Engineer: What is the target?

Analyst: It is the biotin carboxyl carrier protein of acetyl-CoA carboxylase from a Thorarchaeota archaeon, possibly just one domain of it. The site is mostly β-strands, with a hydrophobic face and an open strand edge flanked by charged side chains.

Engineer: Here is the target sequence: MLEDGSWVVNTLATDYSIKVLKRTGKAIILEINGEEREIEWERQRKVETLKKTAGTTRGGPRIAGGIYPPMPGKITEIRVSVGDMVKSGDTICILEAMKMFNELKADSSGSVKEVNVDVGTMVTTADLLVLIE

And here is the starting design, a 76-residue minibinder: GKKYDKDTFVIDLREIKSDEELKKIVDAAVKDGYTTLVFDIYVDDDDDEIILRIAIATIMVLPNPNVKIKVRIFDR

Predicted complex (target, then binder):
Amino acid sequence: MLEDGSWVVNTLATDYSIKVLKRTGKAIILEINGEEREIEWERQRKVETLKKTAGTTRGGPRIAGGIYPPMPGKITEIRVSVGDMVKSGDTICILEAMKMFNELKADSSGSVKEVNVDVGTMVTTADLLVLIE
Amino acid sequence: GKKYDKDTFVIDLREIKSDEELKKIVDAAVKDGYTTLVFDIYVDDDDDEIILRIAIATIMVLPNPNVKIKVRIFDR
Repeated sequence: MLEDGSWVVNTLATDYSIKVLKRTGKAIILEINGEEREIEWERQRKVETLKKTAGTTRGGPRIAGGIYPPMPGKITEIRVSVGDMVKSGDTICILEAMKMFNELKADSSGSVKEVNVDVGTMVTTADLLVLIE
Repeated sequence: GKKYDKDTFVIDLREIKSDEELKKIVDAAVKDGYTTLVFDIYVDDDDDEIILRIAIATIMVLPNPNVKIKVRIFDR
């Protein structure tokens, strides 16, 4: 039975009254038999399959969640530290290459576990710069 | 299910055949000391089904108020 986010669920031979009190893109607050519970939720997209179509034969083994430079260059700015939370699309660092400044962005959301570079470091496409988990 | 880190246990709902089996898995994970349970749910874009699946997962953990519930929603 559905009424404005209200439900009755029968499971394990028991009826539970369910109300959705609040819903955001990151959390749902449910009331179940009068008790509130917050559930963190996240829609996972098929981002990891994009690497198959990009087809890079130049890369060695890459670590999931690892940020690698797309070309050799110099790190001119680092915008994250170990322990920071980042979102997909957040700028991690700035790479100077070919007379241009290139923003390197997070491929995924998570916590910064490693920062393996300093400002002024010369890097290549094989260098793991930042690890996000 | 599998251990994700020290405190987090991940349950893939595709491998679960019944609510009773899910309850057993949740109870075992809580007994083993995990404080966060992550439920992986594969569903089409159907908000009612998403909420129903989240509700069932929450019911399984309900006796354990100190256990955090996370849900990850994947395309079917």

How do they fit together?

Analyst: The binder's helix 2 lies across the target's V9, I18, I32 and I39, while its strand 4 pairs with the target's E40, E42 and Q44. Every structure and binding effect here is computed rather than measured.

Engineer: Each round is compared with the baseline, the best design so far. What happens with L52->I and V67->W?

Analyst: The pair is strongly disfavored by the calculation, and the start remains the baseline. In helix 2, L52 rests against the target's V9, and loop residue V67 makes a backbone hydrogen bond to the target's R37. The variant has no reliable placement. A β-branched residue may strain the helix, or tryptophan may crowd the loop.

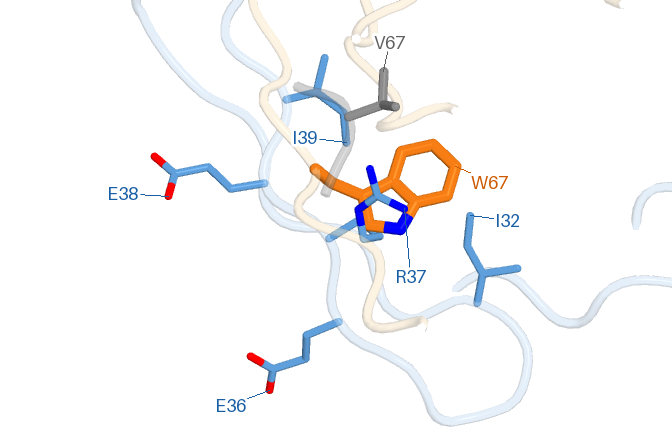
V67->W near the target's I32, R37 and I39, with the old side chain gray, the new one orange and target residues blue. These views use one predicted model apiece and draw its polar contacts as dashes; a bond that most other predictions lack is treated as absent in the text.

Engineer: What about D48->Y and L52->Y, both in helix 2?

Analyst: Predicted binding is stronger, and both replacements enter the baseline. Y48 gives up the aspartate's contact with the target's W7 and only grazes its M98. Y52 stays on the target's V9, and the binder's I56 now reaches the target's T11. Aromatic rings plausibly cover this hydrophobic region better, though neither replacement can claim the gain alone.

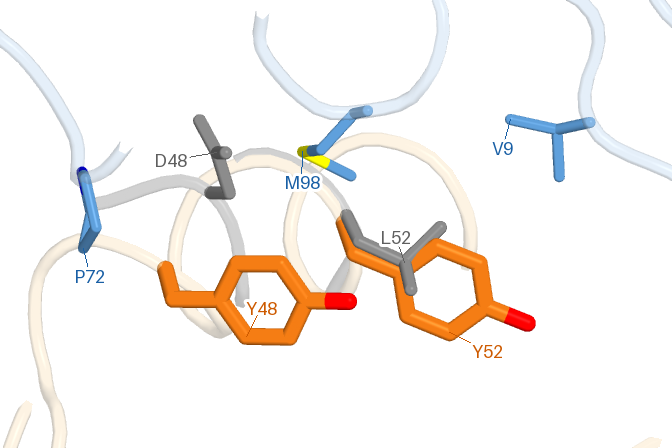
D48->Y and L52->Y with the target's V9, P72 and M98.

Engineer: How do D19->Y and N64->W fare?

Analyst: They are predicted to diminish binding, so neither is kept. In helix 1, D19 hydrogen-bonds to the target's T11, whereas tyrosine simply leans on the target's T11 and L12. Loop position 64 goes from brushing the target's R37 to a backbone hydrogen bond with it, and the binder's V61 adds another. These may not repay the lost aspartate bond or the cost of exposing large rings.

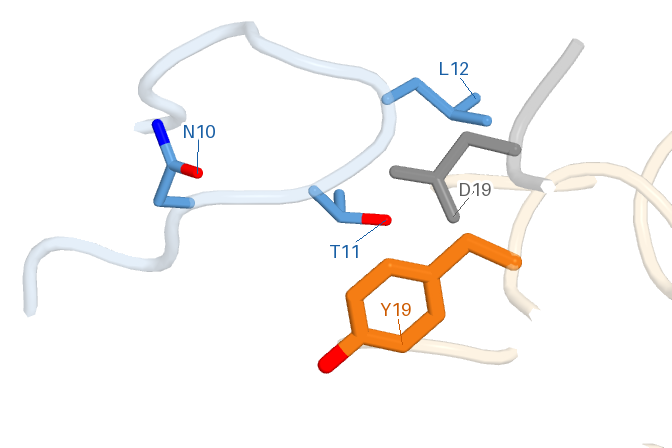
D19->Y beside the target's N10, T11 and L12.

Engineer: Next come K2->F and I56->K.

Analyst: Predicted binding is about the same, and the baseline stands. Position 2, in strand 1, has no lasting target contact either way. In helix 2, I56 sits against the target's T11, while lysine only skims its V9 and T11. The binder also loses the contact from I59 to the target's I18 and the salt bridge from K70 to its E40. The contacts don't explain why this costs so little.

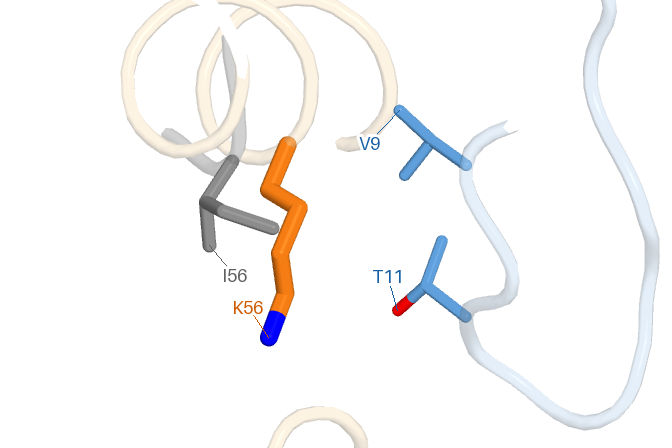
I56->K beside the target's V9 and T11.

Engineer: And L62->I with K70->R?

Analyst: The calculation is indifferent, so neither is adopted. At the end of helix 2, leucine touches the target's I32 and R37, but isoleucine keeps only I32. The binder's I59 again leaves the target's I18. In strand 4, arginine preserves lysine's packing and salt bridge with the target's E40, as expected for another long, positive side chain.

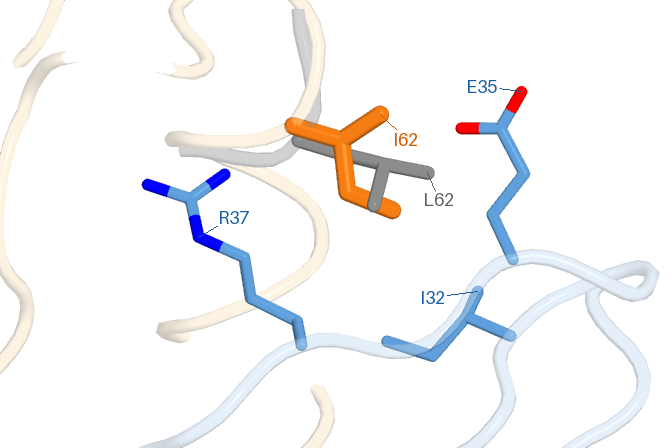
L62->I with the target's I32, E35 and R37.

Engineer: What do D46->M and D75->N do?

Analyst: They are computed to be roughly neutral, and the baseline holds. Loop position 46 has no stable target contact before or after. At the end of strand 4, uncharged asparagine loses D75's salt bridge to the target's R43, suggesting that this ion pair is dispensable in the present baseline.

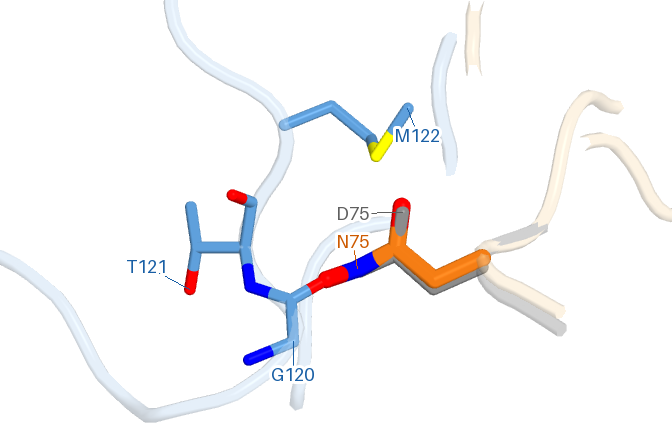
D75->N with the target's G120, T121 and M122.

Engineer: Now take Y48->F and L62->Q.

Analyst: Predicted binding hardly moves, so both are set aside. Where tyrosine grazes the target's M98, phenylalanine nestles among its W7, M71, A97, M98 and M100. Q62 loses the target's R37 but stays on its I32, adding a hydrogen bond to that residue's backbone. The binder's N64 and I69 pick up contacts with R37. A longer contact list need not mean a better design.

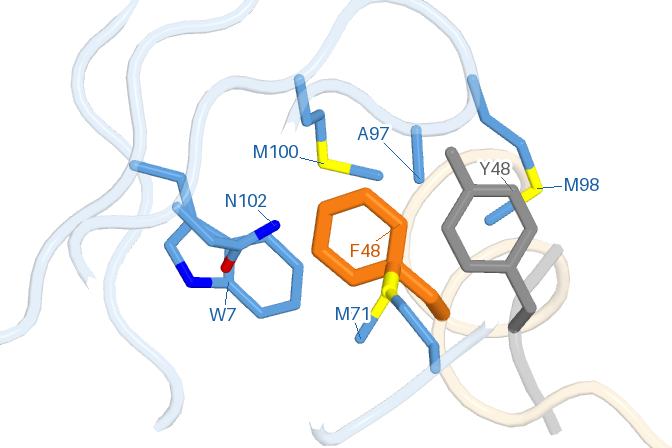
Y48->F among the target's W7, M71, A97, M98 and M100.

Engineer: What follows from D45->G and I73->L?

Analyst: The calculation shows no real preference, leaving the baseline in place. Loop position 45 has no consistent target contact here as either residue. In strand 4, leucine matches isoleucine's packing on the target's W41 and R43 and its backbone bonds to E42 and Q44, which need no particular side chain. The binder's V71 gains the target's W41, while its I59 loses the target's I18.

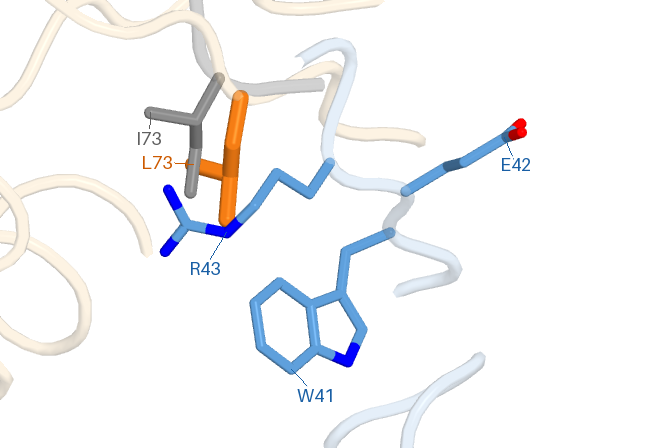
I73->L against the target's W41, E42 and R43.

Engineer: How about I59->E and I69->V?

Analyst: Predicted binding is far weaker, and both are discarded. In helix 2, I59 is surrounded by the target's V9, T11, Y16, I18 and I32. In strand 4, I69 touches the target's I39 and pairs with its E40 backbone. The variant yields no trustworthy binding arrangement. Burying a carboxylate in that greasy patch is the likelier cause, although the shorter valine could contribute.

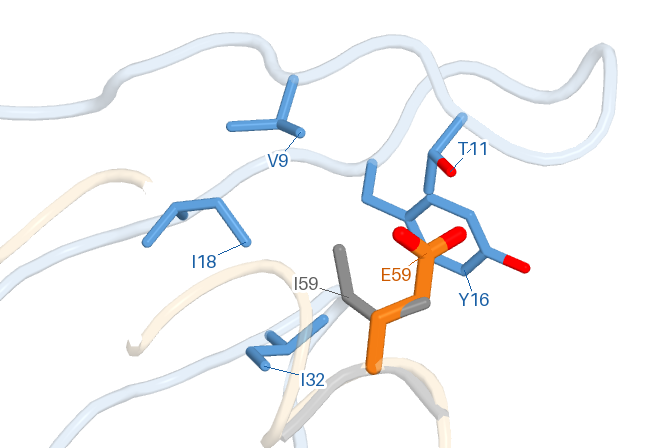
I59->E amid the target's V9, T11, Y16, I18 and I32.

Engineer: This round brings D45->F and K68->R.

Analyst: They are computed to make little difference and are not carried forward. Even a large ring at position 45 finds no regular partner on the target. In strand 4, arginine retains K68's salt bridge to the target's E40, so either positive residue seems to serve. The binder's L62 also picks up the target's E35.

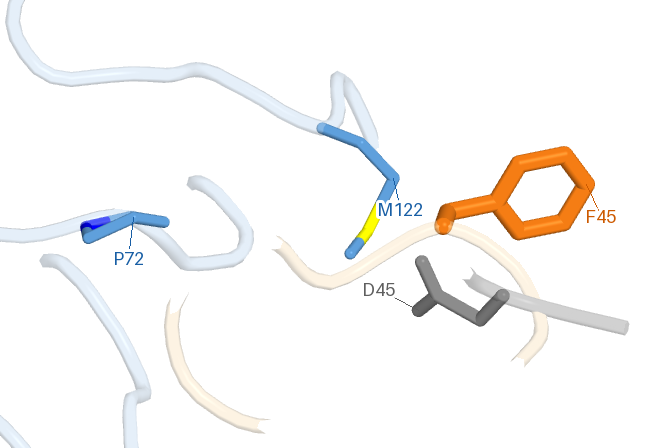
D45->F with the target's P72 and M122.

Engineer: What if D45->G comes with Y48->N?

Analyst: That combination is computed to be unfavorable, so the baseline stays. Position 45 still lacks a lasting contact. N48 touches the target's P72 instead of skimming its M98, and the binder's I59 slips off the target's I18. Since D45->G appears in a neutral round, suspicion falls on the asparagine. Position 48 may prefer an aromatic ring to a small polar group.

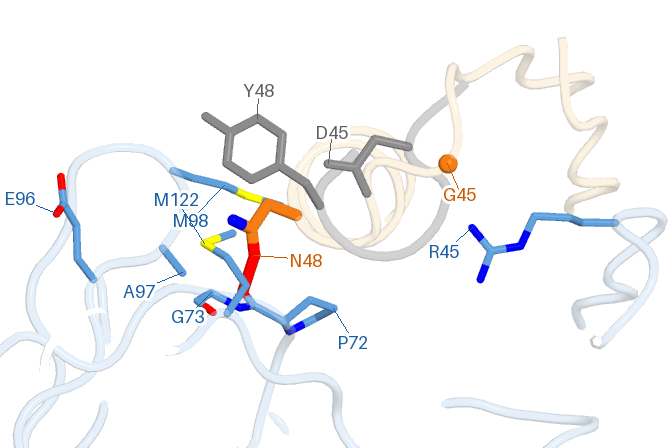
Y48->N and D45->G with the target's R45, P72 and M98.

Engineer: And E20->N with Y52->F?

Analyst: Predicted binding is essentially unchanged, and so is the baseline. In helix 1, E20 lies against the target's L12, which the shorter asparagine scarcely reaches. Phenylalanine covers the target's V9 as tyrosine does, suggesting that the hydroxyl at position 52 matters little.

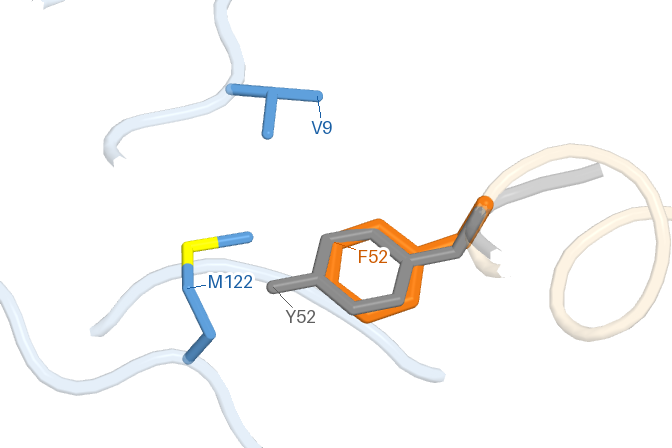
Y52->F with the target's V9 and M122.

Engineer: What comes of I50->M and K70->R?

Analyst: They are predicted to boost binding, and both join the baseline. In helix 2, I50 has no persistent target contact, but the longer, flexible methionine reaches the target's W41. R70 keeps the salt bridge to the target's E40. The binder's V71, R72 and D75 gain contacts with the target's W41, E42 and K46 backbone, respectively. With K70->R already seen in a neutral round, methionine against the indole is the more plausible source, though it never appears alone.

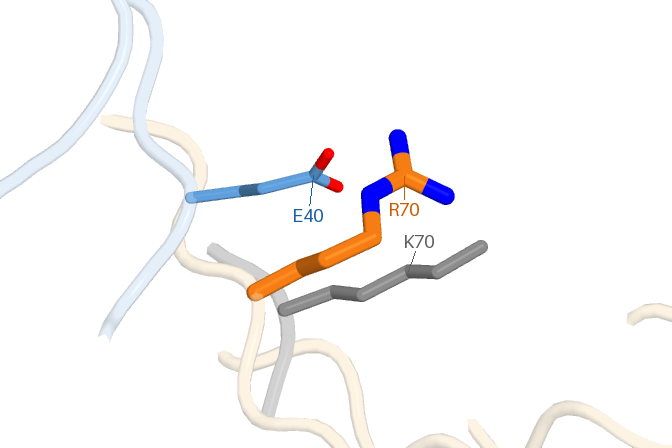
K70->R beside the target's E40.

Engineer: Then what about M50->H and V67->Q?

Analyst: They are computed to be highly unfavorable, and the baseline is retained. Histidine still touches the target's W41, but Q67 loses the backbone bond to its R37. Helix 2 gains some packing, yet the binder's I69 stops pairing with the target's E40, and the new R72 and D75 contacts vanish. A disturbed loop may loosen the strand pairing, or polar histidine may suit W41 poorly.

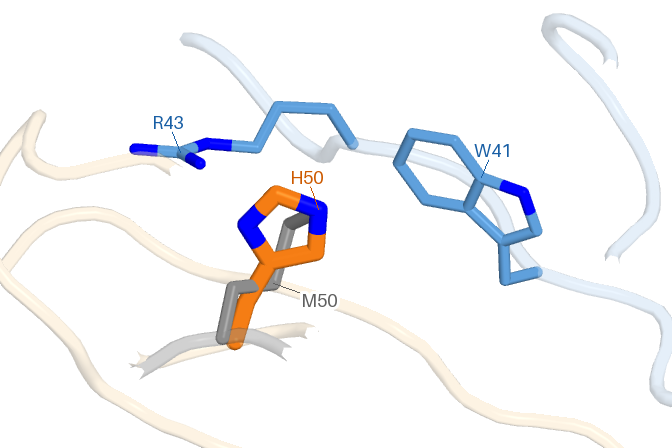
M50->H with the target's W41 and R43.

Engineer: How does the calculation treat M60->L and D75->T?

Analyst: It disfavors them, so they are dropped. In helix 2, methionine rests on the target's L12, which leucine barely reaches. D75 now has a salt bridge to the target's R43, packing against R45 and K46, and a bond to the K46 backbone; threonine merely brushes R43 and Q44. The binder's T58 does gain the target's I39. Given the earlier tolerance of D75->N, the cost may lie in the newer contacts or at position 60.

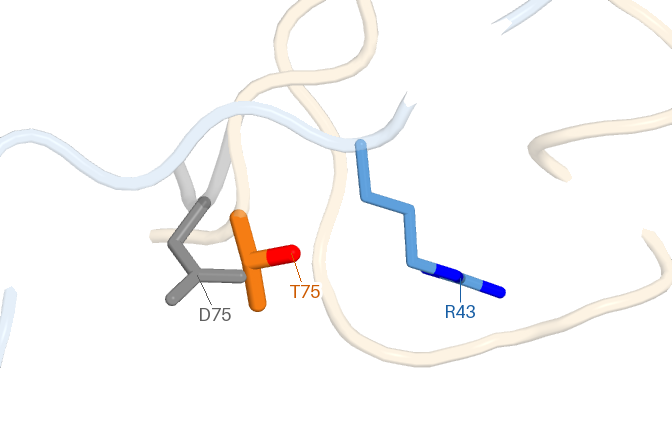
D75->T near the target's R43.

Engineer: What happens when K2->F is paired with I51->M?

Analyst: This pair is favored by the calculation and becomes part of the baseline. F2 still makes no sustained target contact. In helix 2, position 51 moves from the target's W7 and V20 to its I28. The binder's T58 gains the target's L30 and I39, and V61 makes a backbone bond to its R37, although the R70 salt bridge and V71's contact with the target's W41 go. Flexible methionine may let the helix settle better, but an indirect contribution from F2 remains possible.

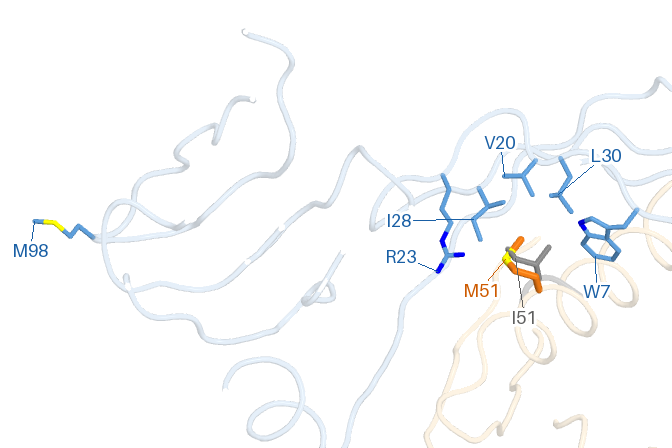
I51->M among the target's W7, V20, I28 and L30.

Engineer: And D46->Y with R76->N?

Analyst: Predicted binding stays about level, so neither is taken up. Position 46 again has no steady target contact. At the binder's tail, R76 grazes the target's K46, whereas N76 makes a backbone hydrogen bond to it. The binder's D75 loses its own bond to K46, and R70 regains its salt bridge with the target's E40, so the changes may simply balance.

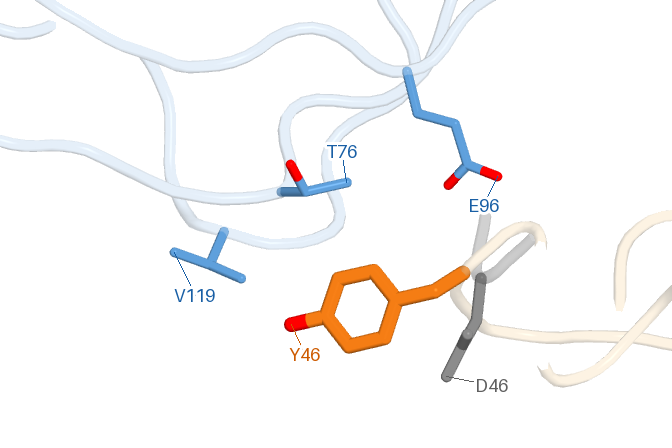
D46->Y with the target's T76, E96 and V119.

Engineer: Which design comes out best overall?

Analyst: The one carrying K2->F, D48->Y, I50->M, I51->M, L52->Y and K70->R. Its predicted binding is far stronger than the start's, and its interface is modelled with confidence.

Its sequence is: GFKYDKDTFVIDLREIKSDEELKKIVDAAVKDGYTTLVFDIYVDDDDYEMMYRIAIATIMVLPNPNVKIRVRIFDR

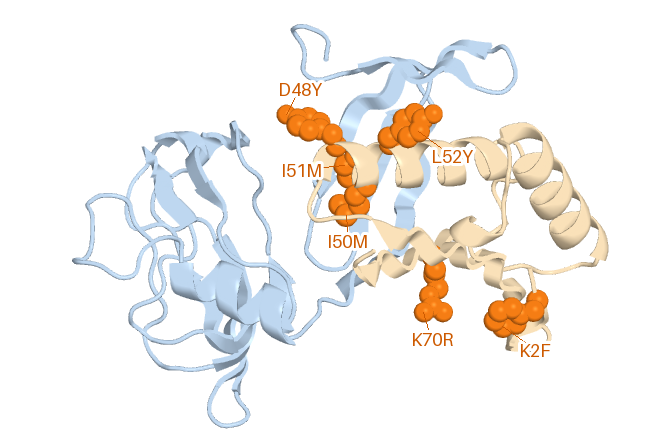
The whole final complex, with the target pale blue, the binder pale orange and side chains that differ from the start as orange spheres.

Engineer: So what does this target want from a binder?

Analyst: The predictions favor a largely hydrophobic helix beside a paired strand. On the helix, that means isoleucine at 59 against the target's V9, Y16 and I32, aromatic rings at 48 and 52, and methionines at 50 and 51 reaching the target's W41 and I28. On the strand, aliphatic residues at 69, 71 and 73 cover the target's I39 and W41 while the backbone pairs with its E40, E42 and Q44. Lysine or arginine at binder positions 68 and 70 complements E40.

The binder's D19, M60 and D75 look worth keeping, while loop positions 45 and 46 appear permissive. Since replacements come in pairs, the warnings are inferences, but the predictions favor avoiding a small polar residue at 48, swapping valine 67 for tryptophan or glutamine, and burying a charge at 59.